User: The target is ubiquitin from Sulfolobaceae: MVEVRFKGPLSQFFGASVSVQDCGEVSELLAKLDKGGTLTKEGKIRPGLLVLINGKDWRLHLGPVGLTDIVEVIPVNHGG
The starting antibody Fv is: VH: QVQLVQSGAELKKPGSSVKVSCKASGYSLTEYAMNWVKQAPGQGLEWIGRIDLKKNEIHYNQDFKDKATLTVDKSTNTAYMELSSLRSEDTAVYYCARLLLNGKADWGQGTLVTVSS VL: DIQMTQSPSTLSASVGDRVTITCKASENDFIPLSWYQQKPGKAPKLLIYGDDYLQTGVPSRFSGSGSGTDFTLTISSLQPDDFATYYCGQTVWPPFTFGQGTKVEVK

A model of the two together, with the target as the first chain:
């Protein structure tokens, strides 16, 4: 099961953690969990989200997300 | 289906207080936070605060911290906002609203509070 | 705090016109944006949520677009029922904030 952890205000909306059996690209995984365009737009991760796979930016992850990986989704707030 | 029904219009004198009710149906106030919004005559929308029973938290807009008090009666699924020390600039329509993170929202019909001497 | 700035403040238009209203956020934050219509004496009516998702029961002539800090509400062909005030809003980061409004009025 891939563990997806939602941080900040996302945890209230999605829950703090969700387990998913699917393996694949992180963007496709998030699209399956999405509610009303909150996580993805047109199959791409929405601007303003920081997505980490095992603590590293998702773009640095080689290949699809594996069943032992931990995905973190962090909404950006610049401290307005 | 979600409905938010607010109490009726209020006419108040300066220095008094008022308590506006908002009865929720179609969901529990223990599941979703209740928000309050002020709209002064001819003006835009100003968020007052929200009460979140799930997290046991109340967040106020700093501008309303000493003006508004938010409560919920779980047994009647009714939210309340009390405005204290009323002044003429408190004259406005007050809305309760369920405001979700993705931008979905449900609004009460509004309660006009008029403060006049 | 995230400020939402709408443009224009007032817009004169005729039935059949294409109307475009913009909303700019002061921060490049995570902001799923809402658009509301409001008529005098009525509560705000949700039109668009999540930047571009059409609320159930809202006519398809309304559409939302944009990302980051710049968002747009478009009415493809203005109808008599569309003369109203429009607001954008964000409900992610307290204090929740709304644009100052755009009044669409008869030319």
């Amino acid at each position: 099961m891939v563990e997806v952890r939602f941080k900040g205000p996302l945890s209230q909306f999605f829950g703090a953690s969700v387990s998913v059996q699917d393996c694949g690209e992180v963007s496709e995984l998030l699209a399956k969990l999405d509610k009303g365009g909150t996580l993805t737009k047109e199959g791409k991760i929405r601007p303003g989200l920081l997505v980490l796979i095992n603590g590293k930016d998702w773009r640095l992850h080689l290949g699809p997300v594996g069943l032992t990986d931990i995905v973190e989704v962090i909404p950006v707030n610049h401290g307005g | 289906q979600v409905q938010l029904v607010q109490s009726g219009a209020e006419l108040k004198k300066p220095g008094s207080s008022v308590k506006v009710s908002c009865k929720a149906s179609g969901y529990s106030l223990t599941e979703y936070a209740m928000n309050w919004v002020k709209q002064a005559p001819g003006q835009g929308l100003e968020w007052i605060g929200r009460i979140d029973l799930k997290k046991n938290e109340i967040h106020y807009n700093q501008d309303f911290k000493d003006k508004a008090t938010l409560t919920v009666d779980k047994s009647t699924n009714t939210a309340y906002m009390e405005l204290s020390s009323l002044r003429s600039e408190d004259t406005a329509v007050y809305y309760c609203a369920r405001l979700l993170l993705n931008g979905k929202a449900d609004w009460g019909q509004g309660t006009l509070v008029t403060v006049s001497s | 705090d995230i400020q939402m700035t709408q443009s224009p403040s007032t817009l004169s238009a005729s039935v059949g016109d294409r109307v475009t209203i913009t909303c700019k956020a002061s921060e490049n934050d995570f902001i799923p944006l809402s658009w509301y219509q409001q008529k005098p004496g009525k509560a705000p009516k949700l039109l668009i949520y999540g930047d571009d998702y059409l609320q159930t029961g809202v006519p398809s002539r309304f559409s939302g677009s944009g990302s980051g800090t710049d968002f747009t509400l478009t009415i493809s062909s203005l109808q008599p029922d569309d003369f109203a005030t429009y607001y954008c809003g964000q409900t992610v980061w307290p204090p929740f904030t709304f644009g100052q409004g755009t009044k669409v009025e008869v030319k």
Where do they meet?

Reply: The site spans the target's helical Pro9 to Phe13, loop residues Gly36 to Thr38, Lys41 and Arg46 to Gly48, strand residues Leu49 and Pro75, and the tail from Val76 to Gly80. The heavy chain (HC) covers the helix, and the light chain (LC) reaches across the rest. Antibody residues carry HC or LC and are numbered sequentially along each chain; unlabelled residues are the target's.

All structures and binding effects here come from computation, not measurement. Each mutant is compared with the parent, the best design up to that point.

User: What do HC Leu101→Gly, HC Asn102→Ser and LC Glu27→Asp do?

Reply: Predicted affinity decreases sharply. In CDR-H3, HC Leu101 packs against Pro9, Leu10 and Phe13, whereas glycine only grazes Phe13. The other two positions keep their contacts, so lost hydrophobic packing is the likeliest cause.

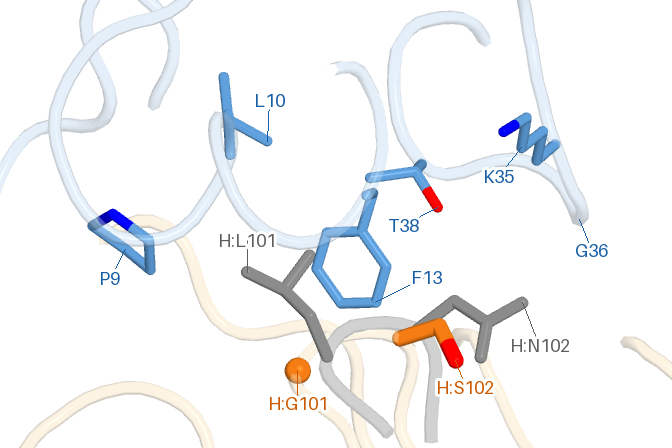
HC Leu101→Gly and HC Asn102→Ser near Pro9, Leu10 and Phe13, with old side chains gray, new ones orange and target residues blue. The close-ups each come from a single predicted structure, whose polar contacts are dashed; some don't hold up in repeat predictions, and the text doesn't count them.

User: How about LC Asp29→Ser with LC Trp93→Met?

Reply: This mutant scores far below the parent and has no reliable pose. In the parent, LC Asp29 hydrogen-bonds to Asn77 and His78, while LC Trp93 in CDR-L3 lies against Pro9, Pro75, Val76 and Asn77. Flexible methionine may be a poor substitute for that broad ring.

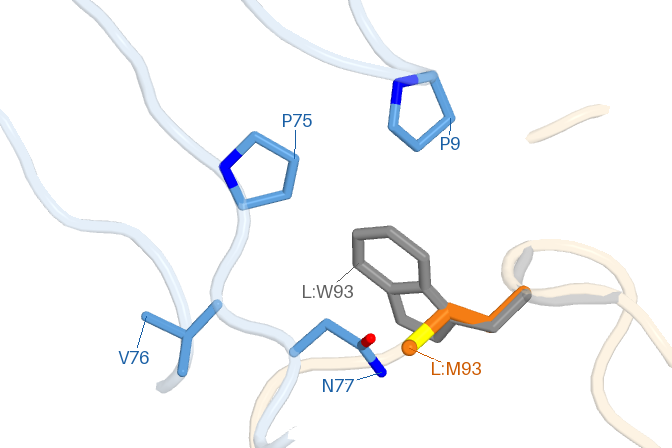
LC Trp93→Met, overlaid on the parent's pose, with Pro9 and Pro75 to Asn77.

User: And HC Leu101→Phe, LC Asn28→Glu and LC Tyr53→Thr?

Reply: They are predicted to be very damaging. HC Phe101 keeps leucine's contacts and adds Thr38, and LC Glu28 retains the backbone hydrogen bond to His78. LC Thr53 gives up most of tyrosine's packing on Gly36 and Gly37, but that alone does not clearly explain so large a drop.

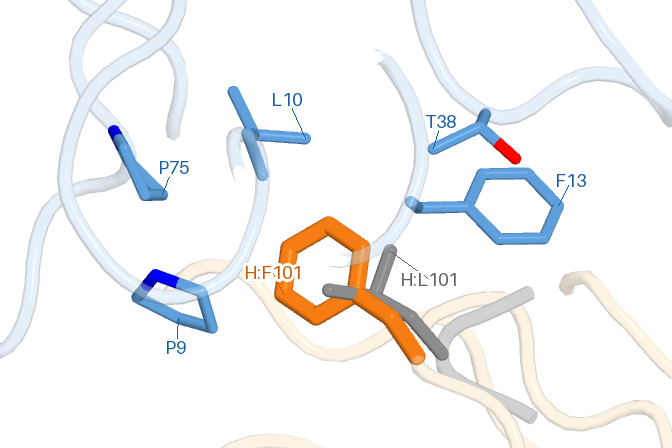
HC Leu101→Phe beside Pro9, Leu10, Phe13 and Thr38.

User: What about HC Asn102→Phe, LC Tyr53→Phe and LC Trp93→Phe?

Reply: By the model, this mutant is much less likely to bind, and its placement is uncertain. The original residues rest on Phe13, the Gly36–Gly37 loop and the Pro9/Pro75 patch, respectively. Each phenylalanine removes a hydrogen-bonding group, but their effects cannot be separated.

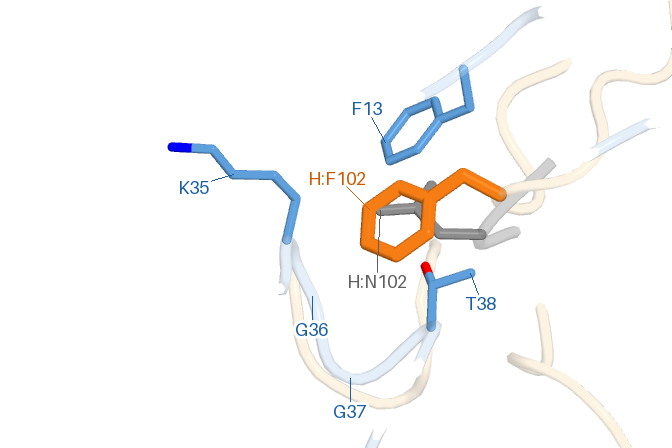
HC Asn102→Phe near Phe13 and Lys35 to Thr38.

User: What happens with LC Phe30→Ile and LC Trp93→Leu?

Reply: Predicted binding diminishes greatly, with no dependable pose. LC Phe30 in CDR-L1 normally nestles among Leu10, Thr38, Arg46, Gly48, Leu49 and Pro75, pairing its backbone with Val76. Both replacements are hydrophobic, which suggests that size and flat aromatic shape also matter.

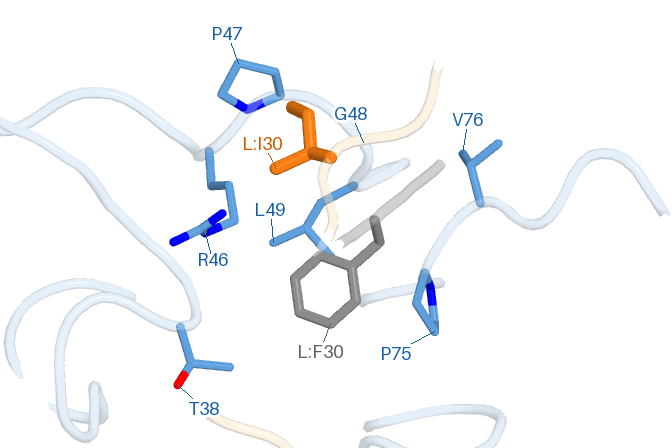
LC Phe30→Ile, overlaid on the parent's pose, with Arg46, Leu49 and Pro75.

User: Consider LC Phe30→Asp, LC Ile31→Pro and LC Tyr53→Phe.

Reply: The mutant falls far below the parent, and the model cannot place it confidently. Aspartate would put a charge in the largely nonpolar pocket of LC Phe30. Proline may also distort the loop where LC Ile31 brushes Arg46.

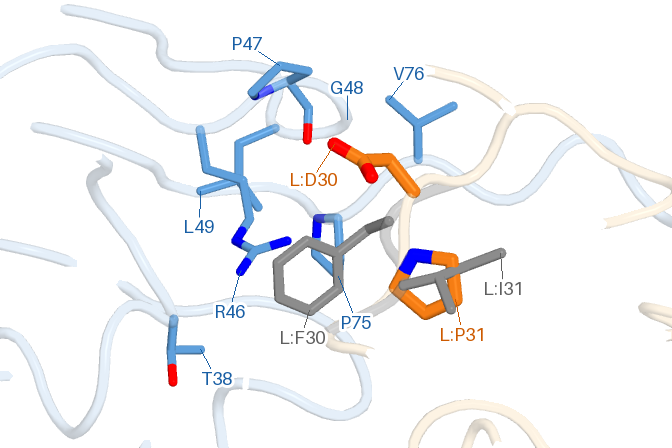
LC Phe30→Asp and LC Ile31→Pro, overlaid on the parent's pose, near Arg46, Leu49 and Pro75.

User: How do LC Tyr49→Asn, LC Gly50→Ile and LC Asp52→Asn fare?

Reply: Predicted affinity drops steeply, and no convincing pose emerges. Framework LC Tyr49 only skims Gly36, but in CDR-L2 the LC Gly50 backbone hydrogen-bonds to Lys41 and Arg46, and LC Asp52 forms a salt bridge with Lys41. Isoleucine may crowd this spot, while LC Asn52 lacks the complementary charge.

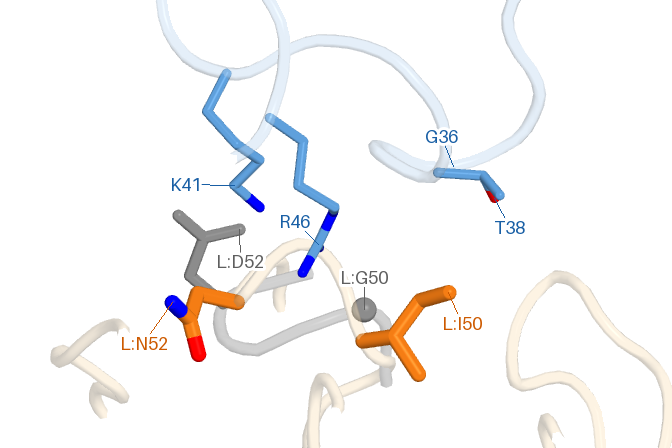
LC Gly50→Ile and LC Asp52→Asn, overlaid on the parent's pose, near Lys41 and Arg46.

User: What about HC Asn102→His with LC Asp29→Ser?

Reply: The pair is predicted to be strongly damaging. HC His102 still packs on Phe13. LC Ser29 keeps hydrogen bonds to Asn77 and the His78 backbone, but loses aspartate's bond to the His78 side chain and its packing on Val76 and Asn77. HC Arg50 gains a bond to Gln12. These modest shifts leave the size of the loss unexplained.

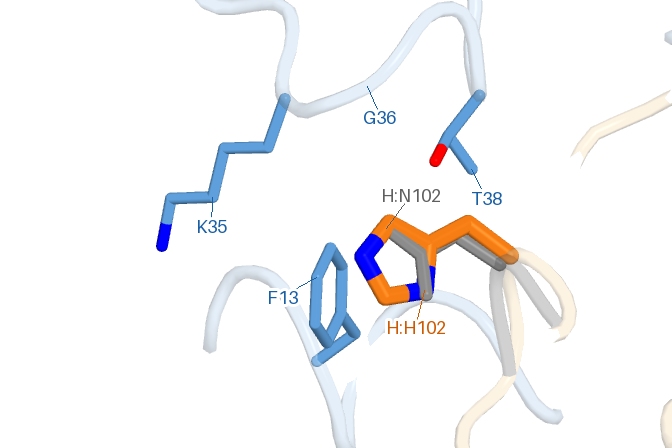
HC Asn102→His near Phe13, Gly36 and Thr38.

User: And HC Lys55→Tyr, LC Glu27→Asn and LC Tyr53→Lys?

Reply: Predicted affinity increases, and this mutant becomes the parent. In CDR-H2, HC Tyr55 packs on Gln12 as lysine did, while HC Arg50 and HC Glu57 gain hydrogen bonds to it. LC Asn27 brushes Gly79 as well as His78, and LC Lys53 loosens the contact with Gly36 and Gly37. Lys41 trades its bonds with LC Gly50 and LC Asp52 for a salt bridge with LC Asp51. Better engagement of Gln12 may help, though no mutation is isolated.

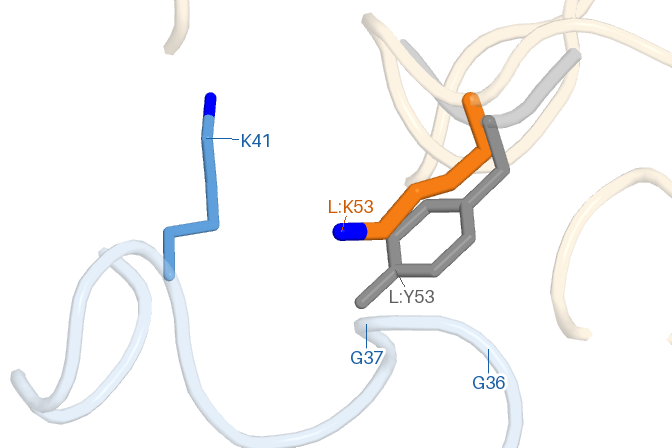
LC Tyr53→Lys beside Gly36, Gly37 and Lys41.

User: What comes of HC Arg50→Tyr, LC Asp29→Thr and LC Lys53→Asn?

Reply: This scores below the new parent. HC Tyr50 loses arginine's hydrogen bond to Gln12. LC Asp29 only skims the target in this parent, whereas threonine bonds to the Val76 backbone and packs on Asn77. LC Asn53 makes only light contact, and Lys41 returns to its earlier partners, leaving LC Asp51 and LC Gly66. The losses apparently outweigh the gains.

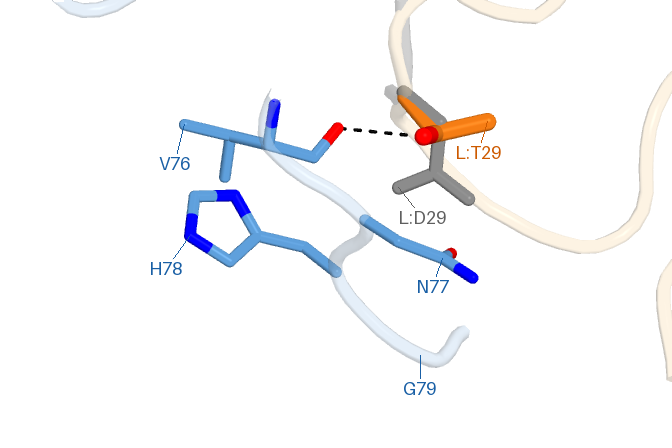
LC Asp29→Thr alongside Val76 to Gly79.

User: How about HC Asn102→Asp with LC Gly50→Ser?

Reply: Together they are predicted to boost binding, and both carry forward. LC Ser50 keeps the backbone bond to Arg46, and its small hydroxyl-bearing side chain adds hydrogen bonds to Arg46 and the backbones of Gly36 and Gly37. HC Asp102 packs on Gly36 as well as Phe13, and HC Leu101 now reaches Thr38. Both mutations plausibly secure the same target loop.

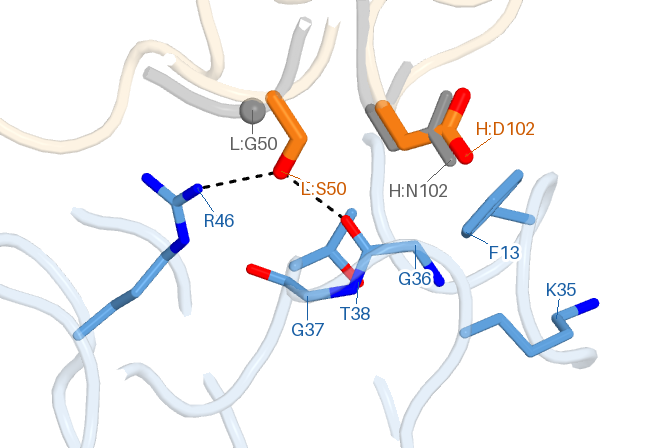
HC Asn102→Asp and LC Gly50→Ser around Phe13, Gly36, Gly37 and Arg46.

User: What do HC Glu57→Thr, LC Phe30→Trp and LC Asp52→Phe do?

Reply: They make binding far less likely by the model, which finds no trustworthy pose. HC Glu57 and LC Asp52 only lightly touch Gln12 and Lys41 in this parent. LC Phe30 is closely surrounded, so tryptophan may fit awkwardly, and losing acidic groups could add to the cost.

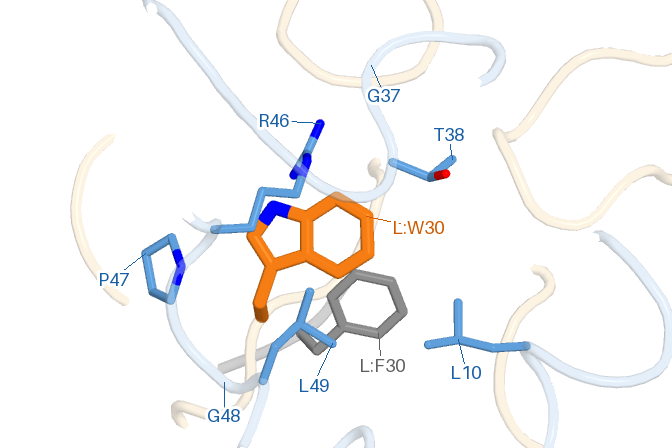
LC Phe30→Trp, overlaid on the parent's pose, with Leu10, Thr38, Arg46 and Leu49.

User: And LC Asp29→Tyr, LC Asp51→Gln and LC Asp52→Tyr?

Reply: A large decrease in predicted affinity follows, with the pose unresolved. LC Asp51 forms salt bridges with Lys41 and Arg46 in the parent, which neutral glutamine cannot reproduce. The tyrosines replace lightly contacting aspartates, adding bulk and removing more negative charge.

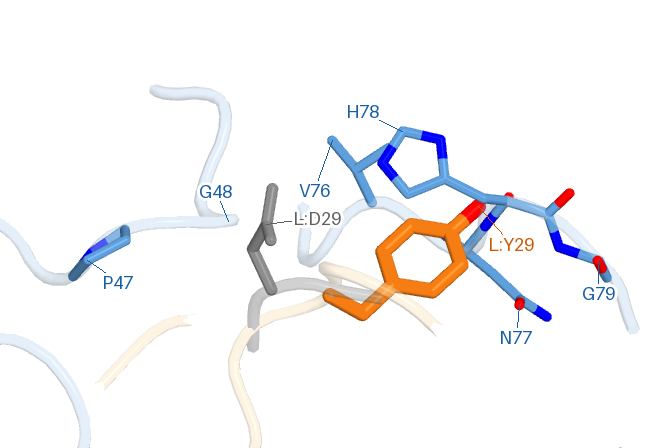
LC Asp29→Tyr, overlaid on the parent's pose, near Gly48 and Val76 to Gly79.

User: What about LC Asp29→Ser, LC Pro32→Ile and LC Pro94→Thr?

Reply: The combination is predicted to be advantageous and becomes the parent. LC Ser29 turns a glancing contact into a hydrogen bond with the His78 backbone. LC Ile32 packs on Thr38, where proline leaned on Arg46, and position LC 94 has no steady contact either way. LC Asn28 also bonds to His78, and the LC Asp1 backbone pairs with Gly79, suggesting a better-held tail. Since LC Ser29 also appears in poorly scoring mutants, its value may depend on context.

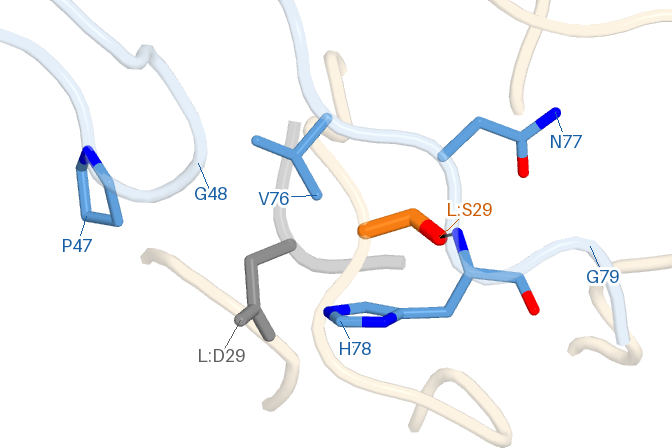
LC Asp29→Ser near Gly48 and Val76 to Gly79.

User: How do HC Tyr55→His, LC Phe30→Pro and LC Asp51→Asn fare?

Reply: They score far below the parent, without a credible pose. Proline has neither the aromatic ring of LC Phe30 nor a backbone NH for pairing with Val76. LC Asn51 lacks the charge for Lys41 and Arg46, and HC His55 offers Gln12 a smaller ring. Any of these could contribute.

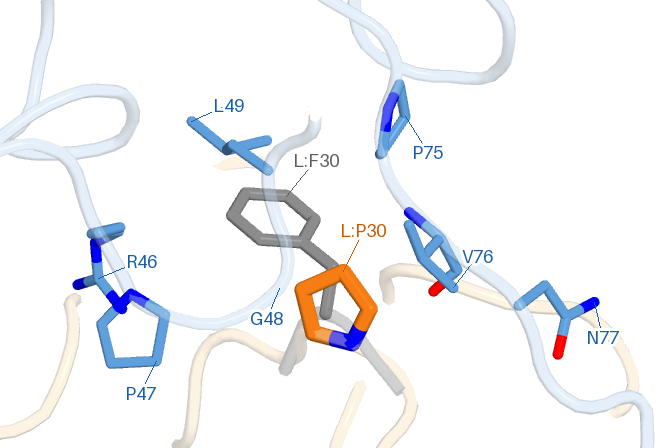
LC Phe30→Pro, overlaid on the parent's pose, with Arg46, Leu49, Pro75 and Val76.

User: Consider HC Leu101→Pro, LC Asn28→Asp and LC Ser50→Pro.

Reply: Predicted binding diminishes. HC Pro101 merely grazes Pro9, giving up leucine's packing. LC Pro50 rests on Gly37 but loses serine's hydrogen bonds, and other contacts with Gln12 and Gly36 disappear. LC Asp28 still bonds to His78, so the prolines are the likelier cause.

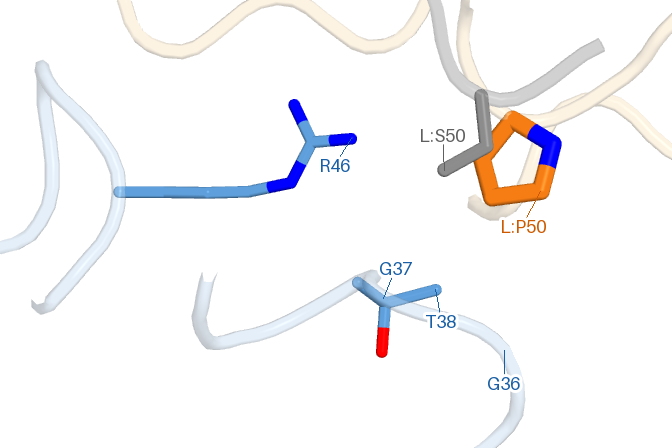
LC Ser50→Pro beside Gly36 to Thr38 and Arg46.

User: What happens with HC Tyr55→Lys, LC Ile32→Pro and LC Ser50→Gly?

Reply: Restoring these starting residues is predicted to be highly damaging. LC Gly50 makes only faint contact with Gly36 and Arg46, and LC Pro32 shifts from Thr38 back to Arg46. HC Lys55 still packs on Gln12, but HC Glu57 loses its bond there, and the LC Asp1 pairing with Gly79 goes too. This supports the three replaced residues as a group.

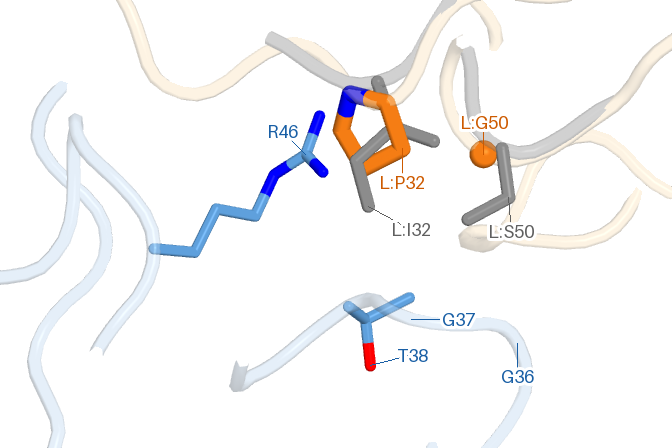
LC Ser50→Gly and LC Ile32→Pro near Gly36 to Thr38 and Arg46.

User: And HC Leu101→Gly, LC Phe30→Trp and LC Trp93→Lys?

Reply: Predicted affinity decreases greatly. LC Trp30 occupies the pocket and adds contacts with Pro9 and Thr38, but loses the backbone pairing with Val76. HC Gly101 only brushes Phe13 and Thr38, LC Lys93 retains just Asn77, and bonds to His78 and Gly79 vanish. The larger ring apparently cannot offset the packing lost around it.

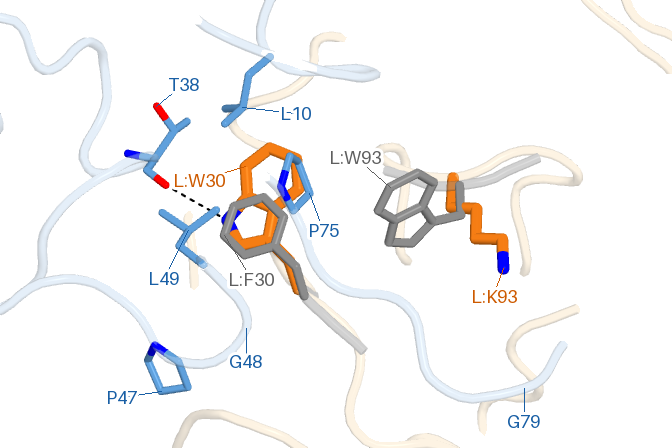
LC Phe30→Trp and LC Trp93→Lys near Leu10, Thr38, Leu49 and Pro75.

User: Which design is best overall?

Reply: It combines HC Lys55→Tyr and HC Asn102→Asp with LC Glu27→Asn, LC Asp29→Ser, LC Pro32→Ile, LC Gly50→Ser, LC Tyr53→Lys and LC Pro94→Thr. It scores far above the start, and its predicted interface is confident.

Its sequence is: VH: QVQLVQSGAELKKPGSSVKVSCKASGYSLTEYAMNWVKQAPGQGLEWIGRIDLKYNEIHYNQDFKDKATLTVDKSTNTAYMELSSLRSEDTAVYYCARLLLDGKADWGQGTLVTVSS VL: DIQMTQSPSTLSASVGDRVTITCKASNNSFIILSWYQQKPGKAPKLLIYSDDKLQTGVPSRFSGSGSGTDFTLTISSLQPDDFATYYCGQTVWTPFTFGQGTKVEVK

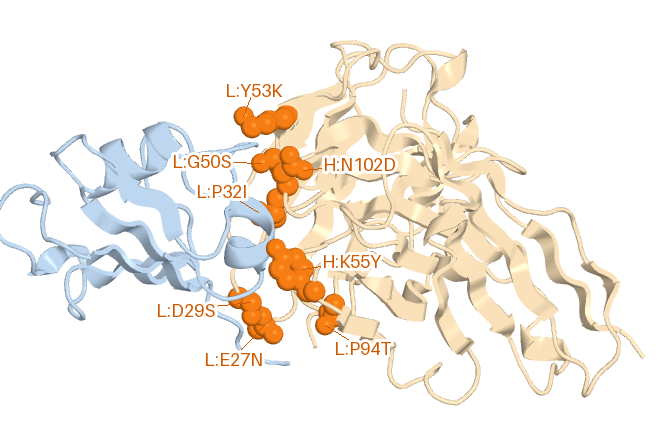
The final complex, with the target pale blue, the antibody pale orange and side chains that differ from the start as orange spheres.

User: What does this target want from a binder?

Reply: The predictions favor a hydrophobic core: LC Phe30 in the pocket by Leu10, Leu49 and Pro75, LC Trp93 across Pro9 and the start of the tail, and HC Leu101 against the helix. Every mutant that alters one of these scores lower, although always with other mutations present.

Around that core, they favor acidic LC Asp51 and LC Asp52 facing Lys41 and Arg46, and a small hydrogen-bonding serine at LC 50, with HC Asp102 and LC Ile32 packing against Gly36 and Thr38. Small polar residues at LC 27 to 29 suit the tail, while HC Tyr55 and HC Glu57 offer Gln12 packing and a hydrogen bond.

They argue against shrinking, enlarging or charging the core side chains, neutralizing the CDR-L2 aspartates, or putting isoleucine or proline at LC 50. Because the mutations come in groups, these preferences are firmer for combinations than for any single residue.